Fitting a minibinder to an antibiotic biosynthesis monooxygenase

The surface this binder covers is a methionine-rich patch of helices and an adjoining loop, with polar side chains around its edge. It belongs to an antibiotic biosynthesis monooxygenase from Caldilineaceae. Every structure and binding effect described here is a computed estimate that only experiments could confirm.

The target sequence is: MTDRIRMVAEFTVKPENLAAFKRLVGQIVDLVARNEPDALSYEWFFNDDESICTILEVYKDVPAVNAHMANVGPTLYEIMDVAPMTLLHVCGAVPDEMKPTIASMGGTVHTPFAGITREFVAA

The starting minibinder, 94 residues long, is: SSEEEEKREREALIRELERMVREVDKFIEKLERFLEKLEALSGGSGSSSSSSSSSGSGGVTIADLIEEAKHEIQKAKFLRAVINFIITILEALN

Co-folded model of the target and the binder:
């Protein structure tokens, strides 16, 4: 599965914005679930005091990433009003033409080096 | 002919989105120049002493403006990225 694109992102959330943030994240997760069969994993995690939210994302390939941005980009833009994105790592074989856009969002591109991936067997 | 109309409409939309990207770029440039001026006021023009921004009395500080400008720049760059992804999808349909 060398075509997969993985992302790690982080939002920093102020307490007064937490309820709005959670509502918008709920909307994004619903949009991904309904419209993005090639978003293979899309999970949001909070630290203990809910001041930092980490997202772990796995996309089948570059077209899946493009579909994701078109599907939820406007809603992610709304999230930026209530929480800045404080980290974006894009991992995988990213086409050169995508790199400037990722950099402009404050993201960094990380190319494959070494590792293993095992598929879970569904029960 | 209907297919030709759809292609023409997609191309017109792409051109409009590209214009929007250029306008967002101009906005980002203005914000970046504004931020540069704020940073000069905060650290470069003799205010090396910590400007205590902890007043809590509702005053807006230079540090507050710097943080707000950085946030607005980040939002604008993200908007530009969303538009560019949409352009990419539209181009793939042509």
């Amino acid at each position: 599965m060398t075509d997969r694109i993985r992302m790690v992102a982080e939002f920093t959330v102020k307490p007064e914005n937490l309820a709005a943030f959670k509502r918008l994240v709920g909307q994004i997760v619903d949009l991904v679930a309904r419209n993005e069969p090639d978003a293979l994993s899309y999970e949001w995690f909070f630290n203990d005091d809910e001041s930092i939210c980490t997202i772990l994302e796995v996309y089948k390939d570059v077209p899946a990433v493009n579909a994701h941005m078109a599907n939820v980009g406007p809603t992610l833009y709304e999230i930026m009003d209530v929480a800045p994105m404080t980290l974006l790592h894009v991992c995988g074989a990213v086409p050169d033409e995508m790199k400037p856009t990722i950099a402009s969002m404050g993201g960094t591109v990380h190319t494959p080096f070494a590792g293993i991936t095992r598929e879970f067997v569904a029960a | 002919s209907s297919e030709e109309e759809e292609k023409r409409e997609r191309e017109a939309l792409i051109r409009e989105l590209e214009r929007m990207v250029r306008e967002v770029d101009k906005f980002i440039e203005k914000l970046e120049r504004f931020l540069e001026k704020l940073e000069a006021l905060s650290g470069g023009s003799g205010s090396s002493s910590s400007s205590s921004s902890s007043s809590g009395s509702g005053g807006v500080t230079i540090a507050d403006l710097i943080e707000e400008a950085k946030h607005e720049i980040q939002k604008a760059k993200f908007l530009r990225a969303v538009i560019n992804f949409i352009i990419t999808i539209l181009e793939a349909l042509n």

The binder meets the target with its third helix. In the middle, its Phe78 lies against the target's Met69, Leu76, Tyr77, Met80 and Met105. Toward one end, binder His71 and Gln74 hydrogen-bond to the target backbone, and binder Lys75 forms a salt bridge with target Asp81. Toward the other, binder Phe85 and Ile89 reach target Asn66.

Every swap is in the binder, and each mutant is built from and compared with the best design so far, called the parent.

What verdict would you give Phe78 to Trp for binding the target? Unfavourable; predicted binding goes down. The larger ring keeps the target's Leu76, Met80 and Met105 and reaches Met85, but gives up Met69 and Tyr77. This hydrophobic site seems to suit the shape of a phenyl ring better than an indole, and Phe78 stays.

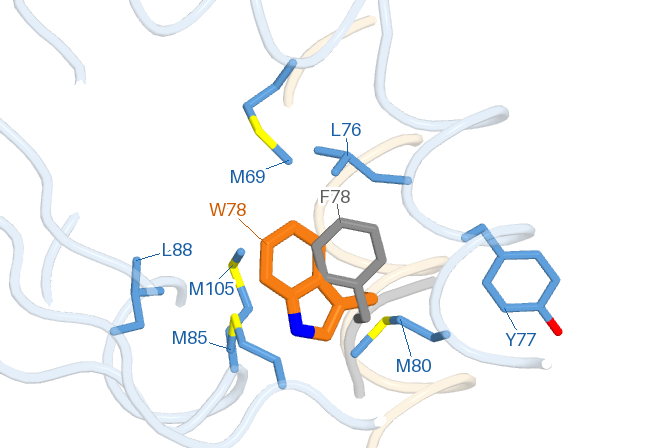
Phe78 to Trp, with the old side chain in gray, the new one in orange and target residues, including Met69, Tyr77 and Met85, in blue. Throughout, dashed lines are the polar contacts of just the one model drawn; only those that persist from model to model count as bonds in the text.

Does the mutant with Phe85 to Ser and Ile89 to Val represent an improvement in binding? Yes, a predicted improvement. Ser85 still touches the target's Asn66 and Met69 but lets go of Met98 and Thr101, while Val89 only grazes target Asn66, Ala67 and Ala70. Binder Lys75 gains contact with target Tyr77. Less bulk at this end may let the helix settle better, though neither swap can be credited alone. This mutant becomes the parent.

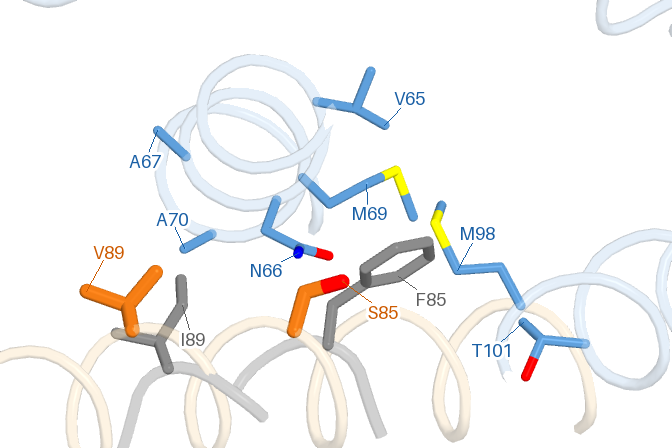
Phe85 to Ser and Ile89 to Val, with target residues including Asn66, Met69, Met98 and Thr101.

Is Lys77 to His together with Phe78 to Trp harmful or helpful? Harmful, according to the prediction. His77 rests on target Ser104 as the lysine does. Trp78 again gains target Met85 and loses Tyr77, this time along with Gly73. Since tryptophan is unfavourable by itself, it is the likelier cause, and neither swap is kept.

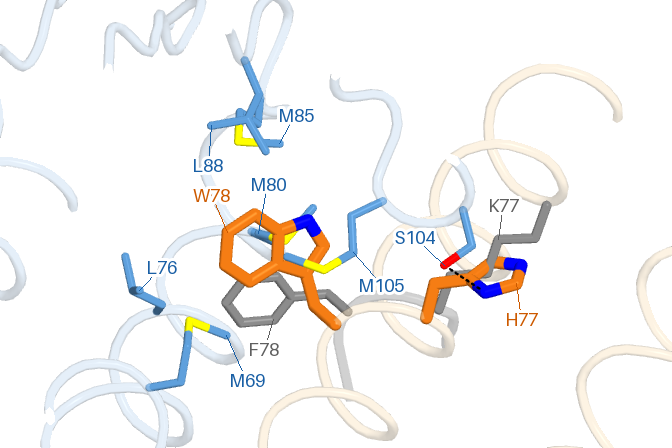
Lys77 to His and Phe78 to Trp, with target residues including Met80, Met85, Ser104 and Met105.

True or false: His71 to Tyr, Lys77 to Arg and Leu79 to His would together boost affinity for the target. False; predicted affinity falls sharply. Tyr71 keeps the hydrogen bond to the target's Met80 backbone and the contact with Pro84, and adds packing against Met80. Arg77 stays on target Ser104, and His79 on target Tyr77. These nearly unchanged contacts do not explain the loss. The parent stands.

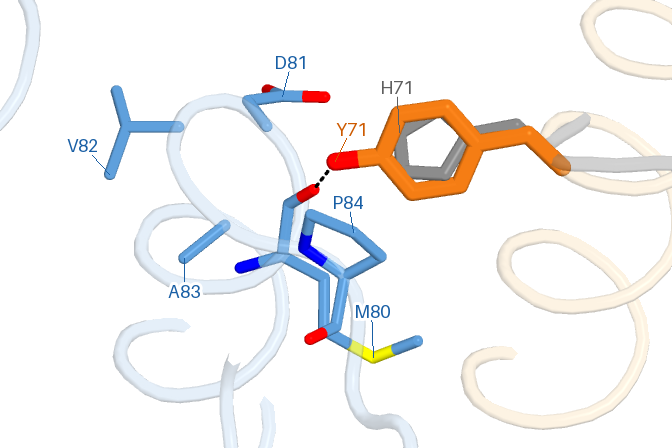
His71 to Tyr beside the target stretch from Met80 to Pro84.

What verdict would you give Phe78 to Gly with Ser85 to Glu? Very unfavourable; computed binding goes far down, and the mutant cannot be placed reliably on the target. Glycine removes the ring that fills the hydrophobic centre, while glutamate brings a charge to a position next to target Met69. Either could plausibly hurt, and both are dropped.

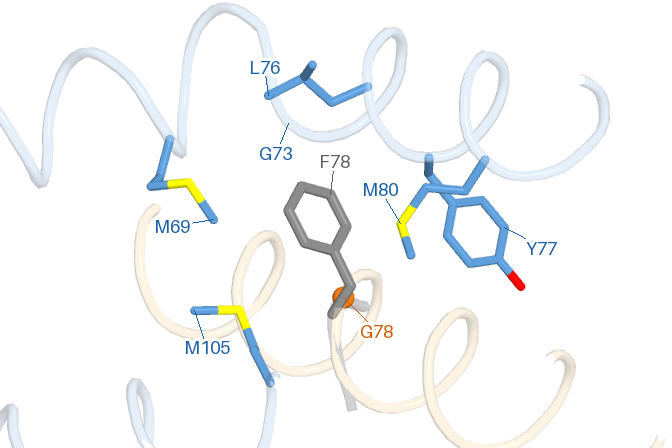
Phe78 to Gly, laid onto the parent's pose, with target residues including Met69, Leu76, Met80 and Met105.

Does combining Phe78 to Leu with Val82 to Ile improve binding? No, it is a predicted regression. Leu78 holds the target's Leu76, Tyr77, Met80 and Met105 but no longer reaches Met69 or Gly73. Ile82 keeps target Gly73 and loses Pro74. Leucine probably underfills the site, although the larger residue at 82 may share the blame. The parent is unchanged.

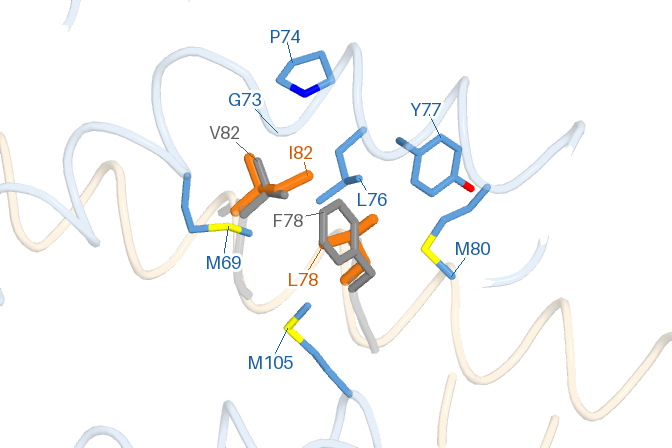
Phe78 to Leu and Val82 to Ile, with target residues including Met69, Gly73, Pro74 and Tyr77.

Is the combination of Val24 to Met, Phe27 to Glu and Val60 to Lys harmful or helpful? Helpful, as modelled. Positions 24 and 27 lie in the first helix and 60 in a loop, and none has lasting contact with the target before or after. Binder Ser85 does gain a hydrogen bond to target Asn66, which suggests an indirect effect on how the binder sits. The swap responsible is unknown, and all three pass into the new parent.

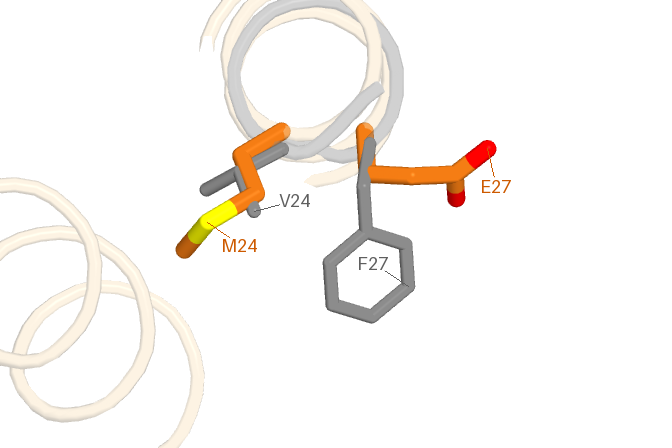
Val24 to Met and Phe27 to Glu, with no target residue near enough to draw.

True or false: Lys75 to Met, Ala81 to Ile and Ile86 to Val would raise affinity. False; modelled affinity drops steeply. Met75 still lies against the target's Tyr77, Met80 and Asp81, but has no charge for the salt bridge. Ile81 adds target Thr101 to its contact with Met105, and Val86 stays on target Ala70, which binder Ser85 now touches too.

Elsewhere, binder His71 and Gln74 lose their hydrogen bonds to the target backbone, and binder Val89 leaves target Asn66. Extra bulk at 81 or the missing charge may shift the helix away from these polar anchors. None of the swaps is kept.

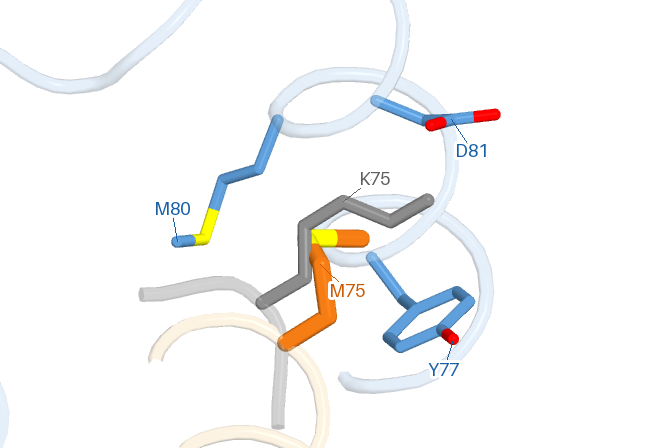
Lys75 to Met beside the target's Tyr77, Met80 and Asp81.

What verdict would you give Lys77 to Asn? Favourable; predicted binding goes up. Lysine merely leans on target Ser104, whereas asparagine also hydrogen-bonds to its backbone. Binder Gln74 gains a hydrogen bond to the backbone of target Met105 as well. The short amide appears to have the right reach for this edge of the site, and the gain belongs to this swap alone. Asn77 joins the parent.

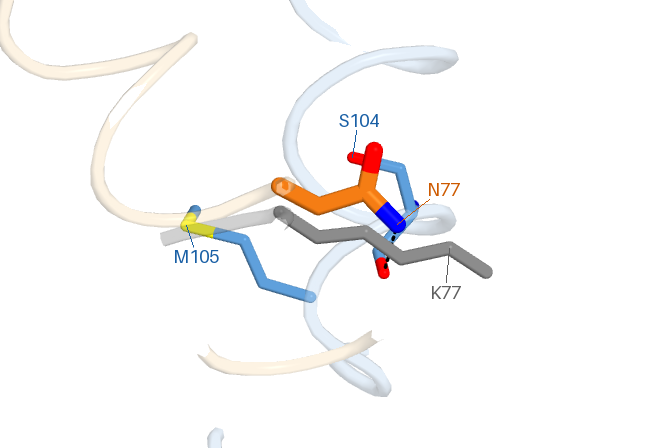
Lys77 to Asn beside the target's Ser104 and Met105.

Is the mutant with Ser48 to Asn and Asp64 to Glu an improvement? No; computed binding is neither better nor worse. Position 48 in the second helix and position 64 in the third make no steady contact with the target in either form, and both swaps are chemically mild. The parent stays.

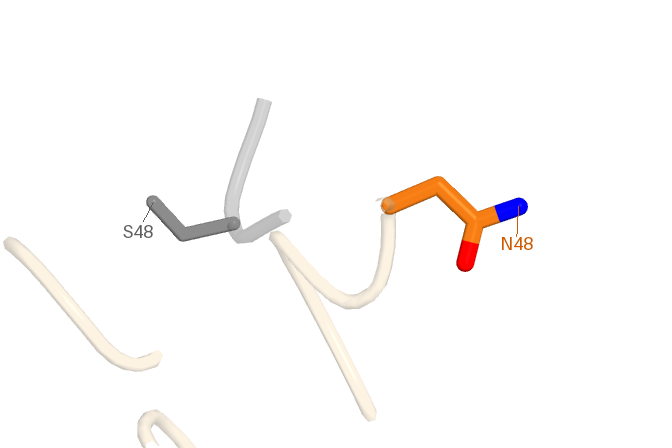
Ser48 to Asn, with the parent laid onto the new pose and no target residue close enough to show.

Are Ile86 to Arg, Thr88 to Ser and Val89 to Ile jointly harmful or helpful? Very harmful, the prediction says. Arg86 keeps contact with target Ala70 and adds a hydrogen bond to its backbone, but Ser88 and Ile89 only brush target Asn66, against which their predecessors pack. Binder Ala81 loses target Met105, and contact with target Met69 passes from binder Ser85 to Val82. A new hydrogen bond apparently cannot make up for looser packing along the helix, and the mutant is set aside.

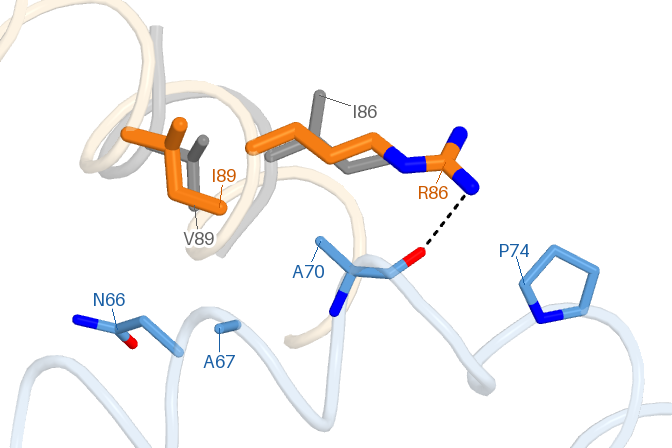
Ile86 to Arg and Val89 to Ile, with the target's Asn66, Ala67, Ala70 and Pro74.

True or false: Ser42 to Ala would boost the binder's affinity. False; predicted affinity stays about level. Alanine generally favours a helix more than serine does, but neither residue engages the target from this spot in the first helix. Ser42 remains.

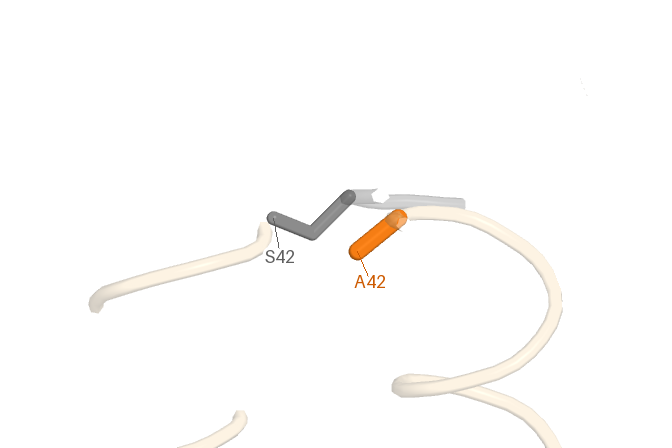
Ser42 to Ala, with no target residue within drawing range.

What verdict would you give Glu6 to Lys? Neutral; modelled binding is essentially flat. The swap reverses a charge in the first helix, where neither side chain has a steady partner on the target, which probably explains the indifference. It is not carried forward.

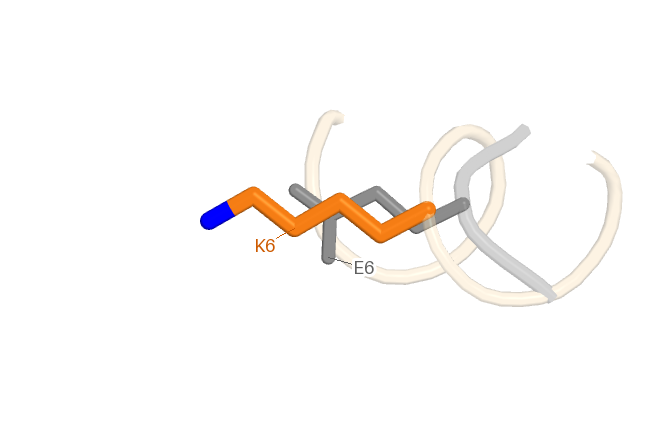
Glu6 to Lys, with no target residue near enough to appear.

Does Phe78 to Gln represent an improvement in binding? No, a large predicted regression, with no dependable bound arrangement. The parent's ring touches the target's Met69, Gly73, Leu76, Tyr77, Met80 and Met105. A flexible, polar amide would probably fill that space poorly and be costly to bury. As the only swap here, it shows how heavily the modelled interface depends on Phe78, which is retained.

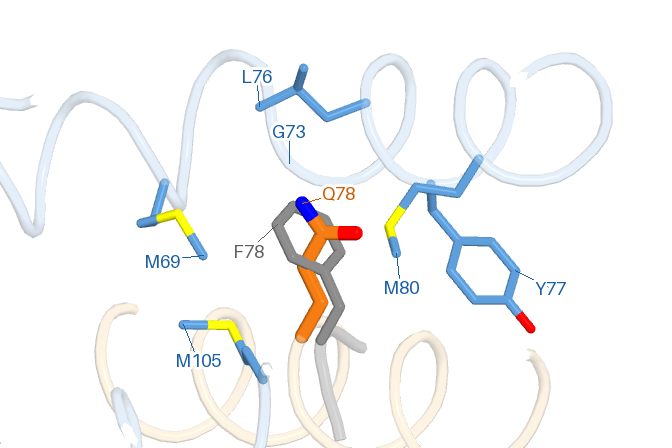
Phe78 to Gln, laid onto the parent's pose, among target residues including Leu76, Tyr77, Met80 and Met105.

Is Val82 to Ala with Val89 to Lys harmful or helpful? Harmful, as computed. Ala82 still meets target Gly73, but Lys89 leaves target Asn66 and only skims Ala70. Binder Phe78, Ala81 and Ser85 lose their packing against target Tyr77, Met105 and Asn66, respectively. New contacts from binder Gln74 to target Met105 and from binder Ser85 to target Ala70 do not seem to compensate. One or both valines may help seat the helix, and both stay.

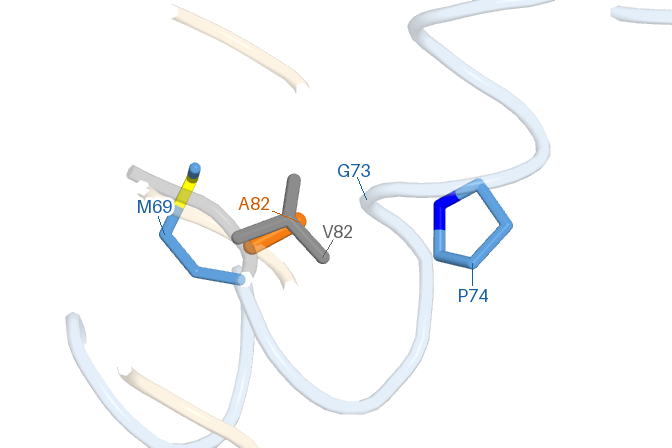
Val82 to Ala beside the target's Met69, Gly73 and Pro74.

True or false: Phe78 to Trp with Leu79 to Tyr would increase affinity. False; expected affinity goes far down. Trp78 once more reaches target Met85 at the expense of Gly73 and Tyr77, while Tyr79 lies on target Tyr77 as leucine does. Two enlarged neighbours may crowd the interface, though the contacts do not show why the loss is so large. The parent is kept.

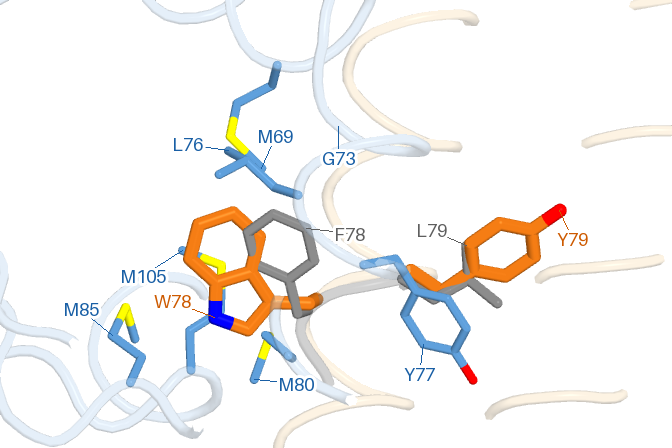
Phe78 to Trp and Leu79 to Tyr, with target residues including Gly73, Tyr77 and Met85.

What verdict would you give Ser1 to Leu with Ser57 to Asn? Neutral; predicted binding hardly moves. Both are loop positions, one at the very start of the chain, and neither settles against the target before or after the swap. Both serines remain.

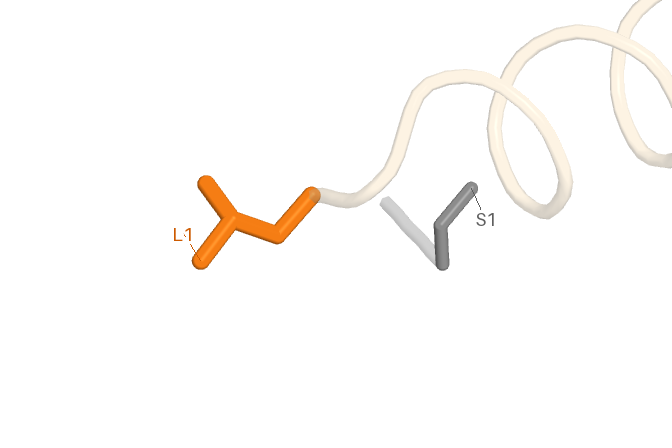
Ser1 to Leu, with the parent laid onto the new pose and no target residue close enough to draw.

Does the mutant with Phe34 to Glu, Glu36 to Ala and Ser50 to Asn improve binding? No; modelled binding is about the same. Positions 34 and 36 in the first helix and 50 in the second have no lasting target contact in either design. Even trading an aromatic ring for a charge leaves no clear mark in this combination, and the parent stands.

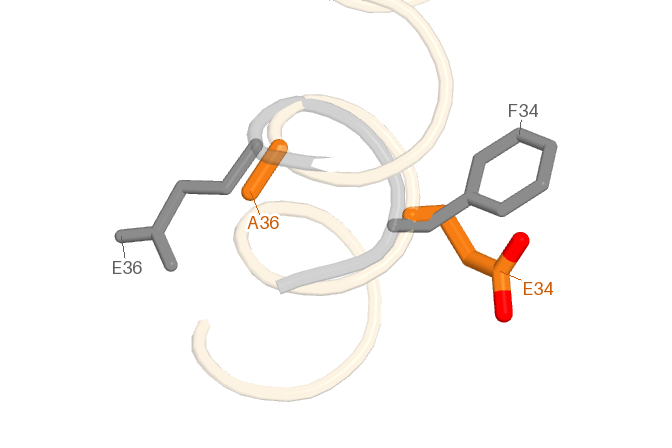
Phe34 to Glu and Glu36 to Ala, with no target residue near enough to show.

Is Leu13 to Arg harmful or helpful? Neither, going by the prediction. A hydrophobic side chain in the first helix becomes a charged one, but neither holds any contact with the target, so the interface probably has little to gain or lose. Leu13 stays.

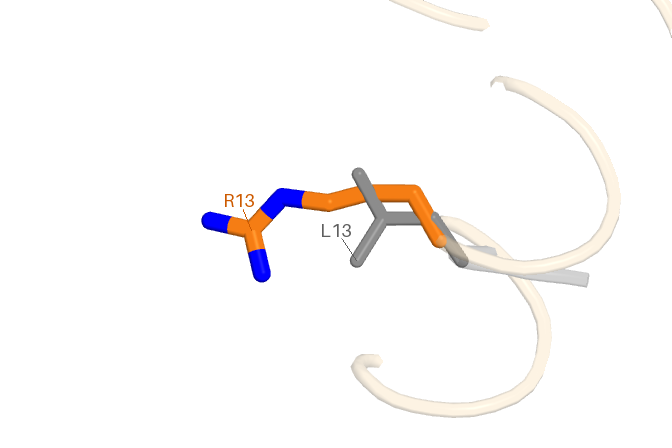
Leu13 to Arg, with no target residue close enough to appear.

The best design overall carries Val24 to Met, Phe27 to Glu, Val60 to Lys, Lys77 to Asn, Phe85 to Ser and Ile89 to Val. It is predicted to bind far better than the starting design, and its interface is modelled with confidence.

Its sequence is: SSEEEEKREREALIRELERMVREMDKEIEKLERFLEKLEALSGGSGSSSSSSSSSGSGGKTIADLIEEAKHEIQKANFLRAVINSIITVLEALN

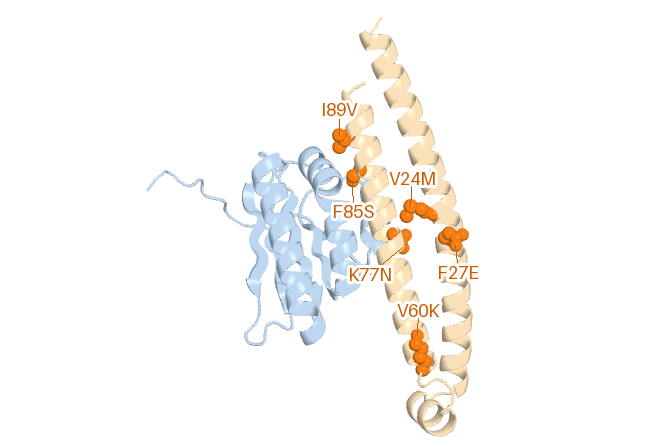
The whole final complex, with the target in pale blue, the binder in pale orange and the side chains that differ from the start as orange spheres.

For this target, the predictions favour a helix centred on phenylalanine at binder position 78, set among the target's Met69, Gly73, Leu76, Tyr77, Met80 and Met105. Modest hydrophobic side chains surround it: binder Leu79 on target Tyr77, Ala81 on target Met105, Val82 on target Gly73 and Ile86 on target Ala70. These neighbours change only in combinations, so their individual requirements are less certain.

Around that centre, the favoured design has polar anchors. Binder His71, Gln74 and Asn77 hydrogen-bond to the target backbone, with the clearest evidence for asparagine at 77, and binder Lys75 pairs with target Asp81. Near target Asn66, the predictions prefer the compact set of binder Ser85, Thr88 and Val89.

They argue against tryptophan or glutamine at 78 and, less directly, against shrinking that residue, removing the charge at 75, or placing long charged side chains at 86 or 89. Swaps away from the interface mostly leave predicted binding level, the trio at 24, 27 and 60 being the exception. An added contact tends to be favoured only when the central packing and the polar anchors survive with it.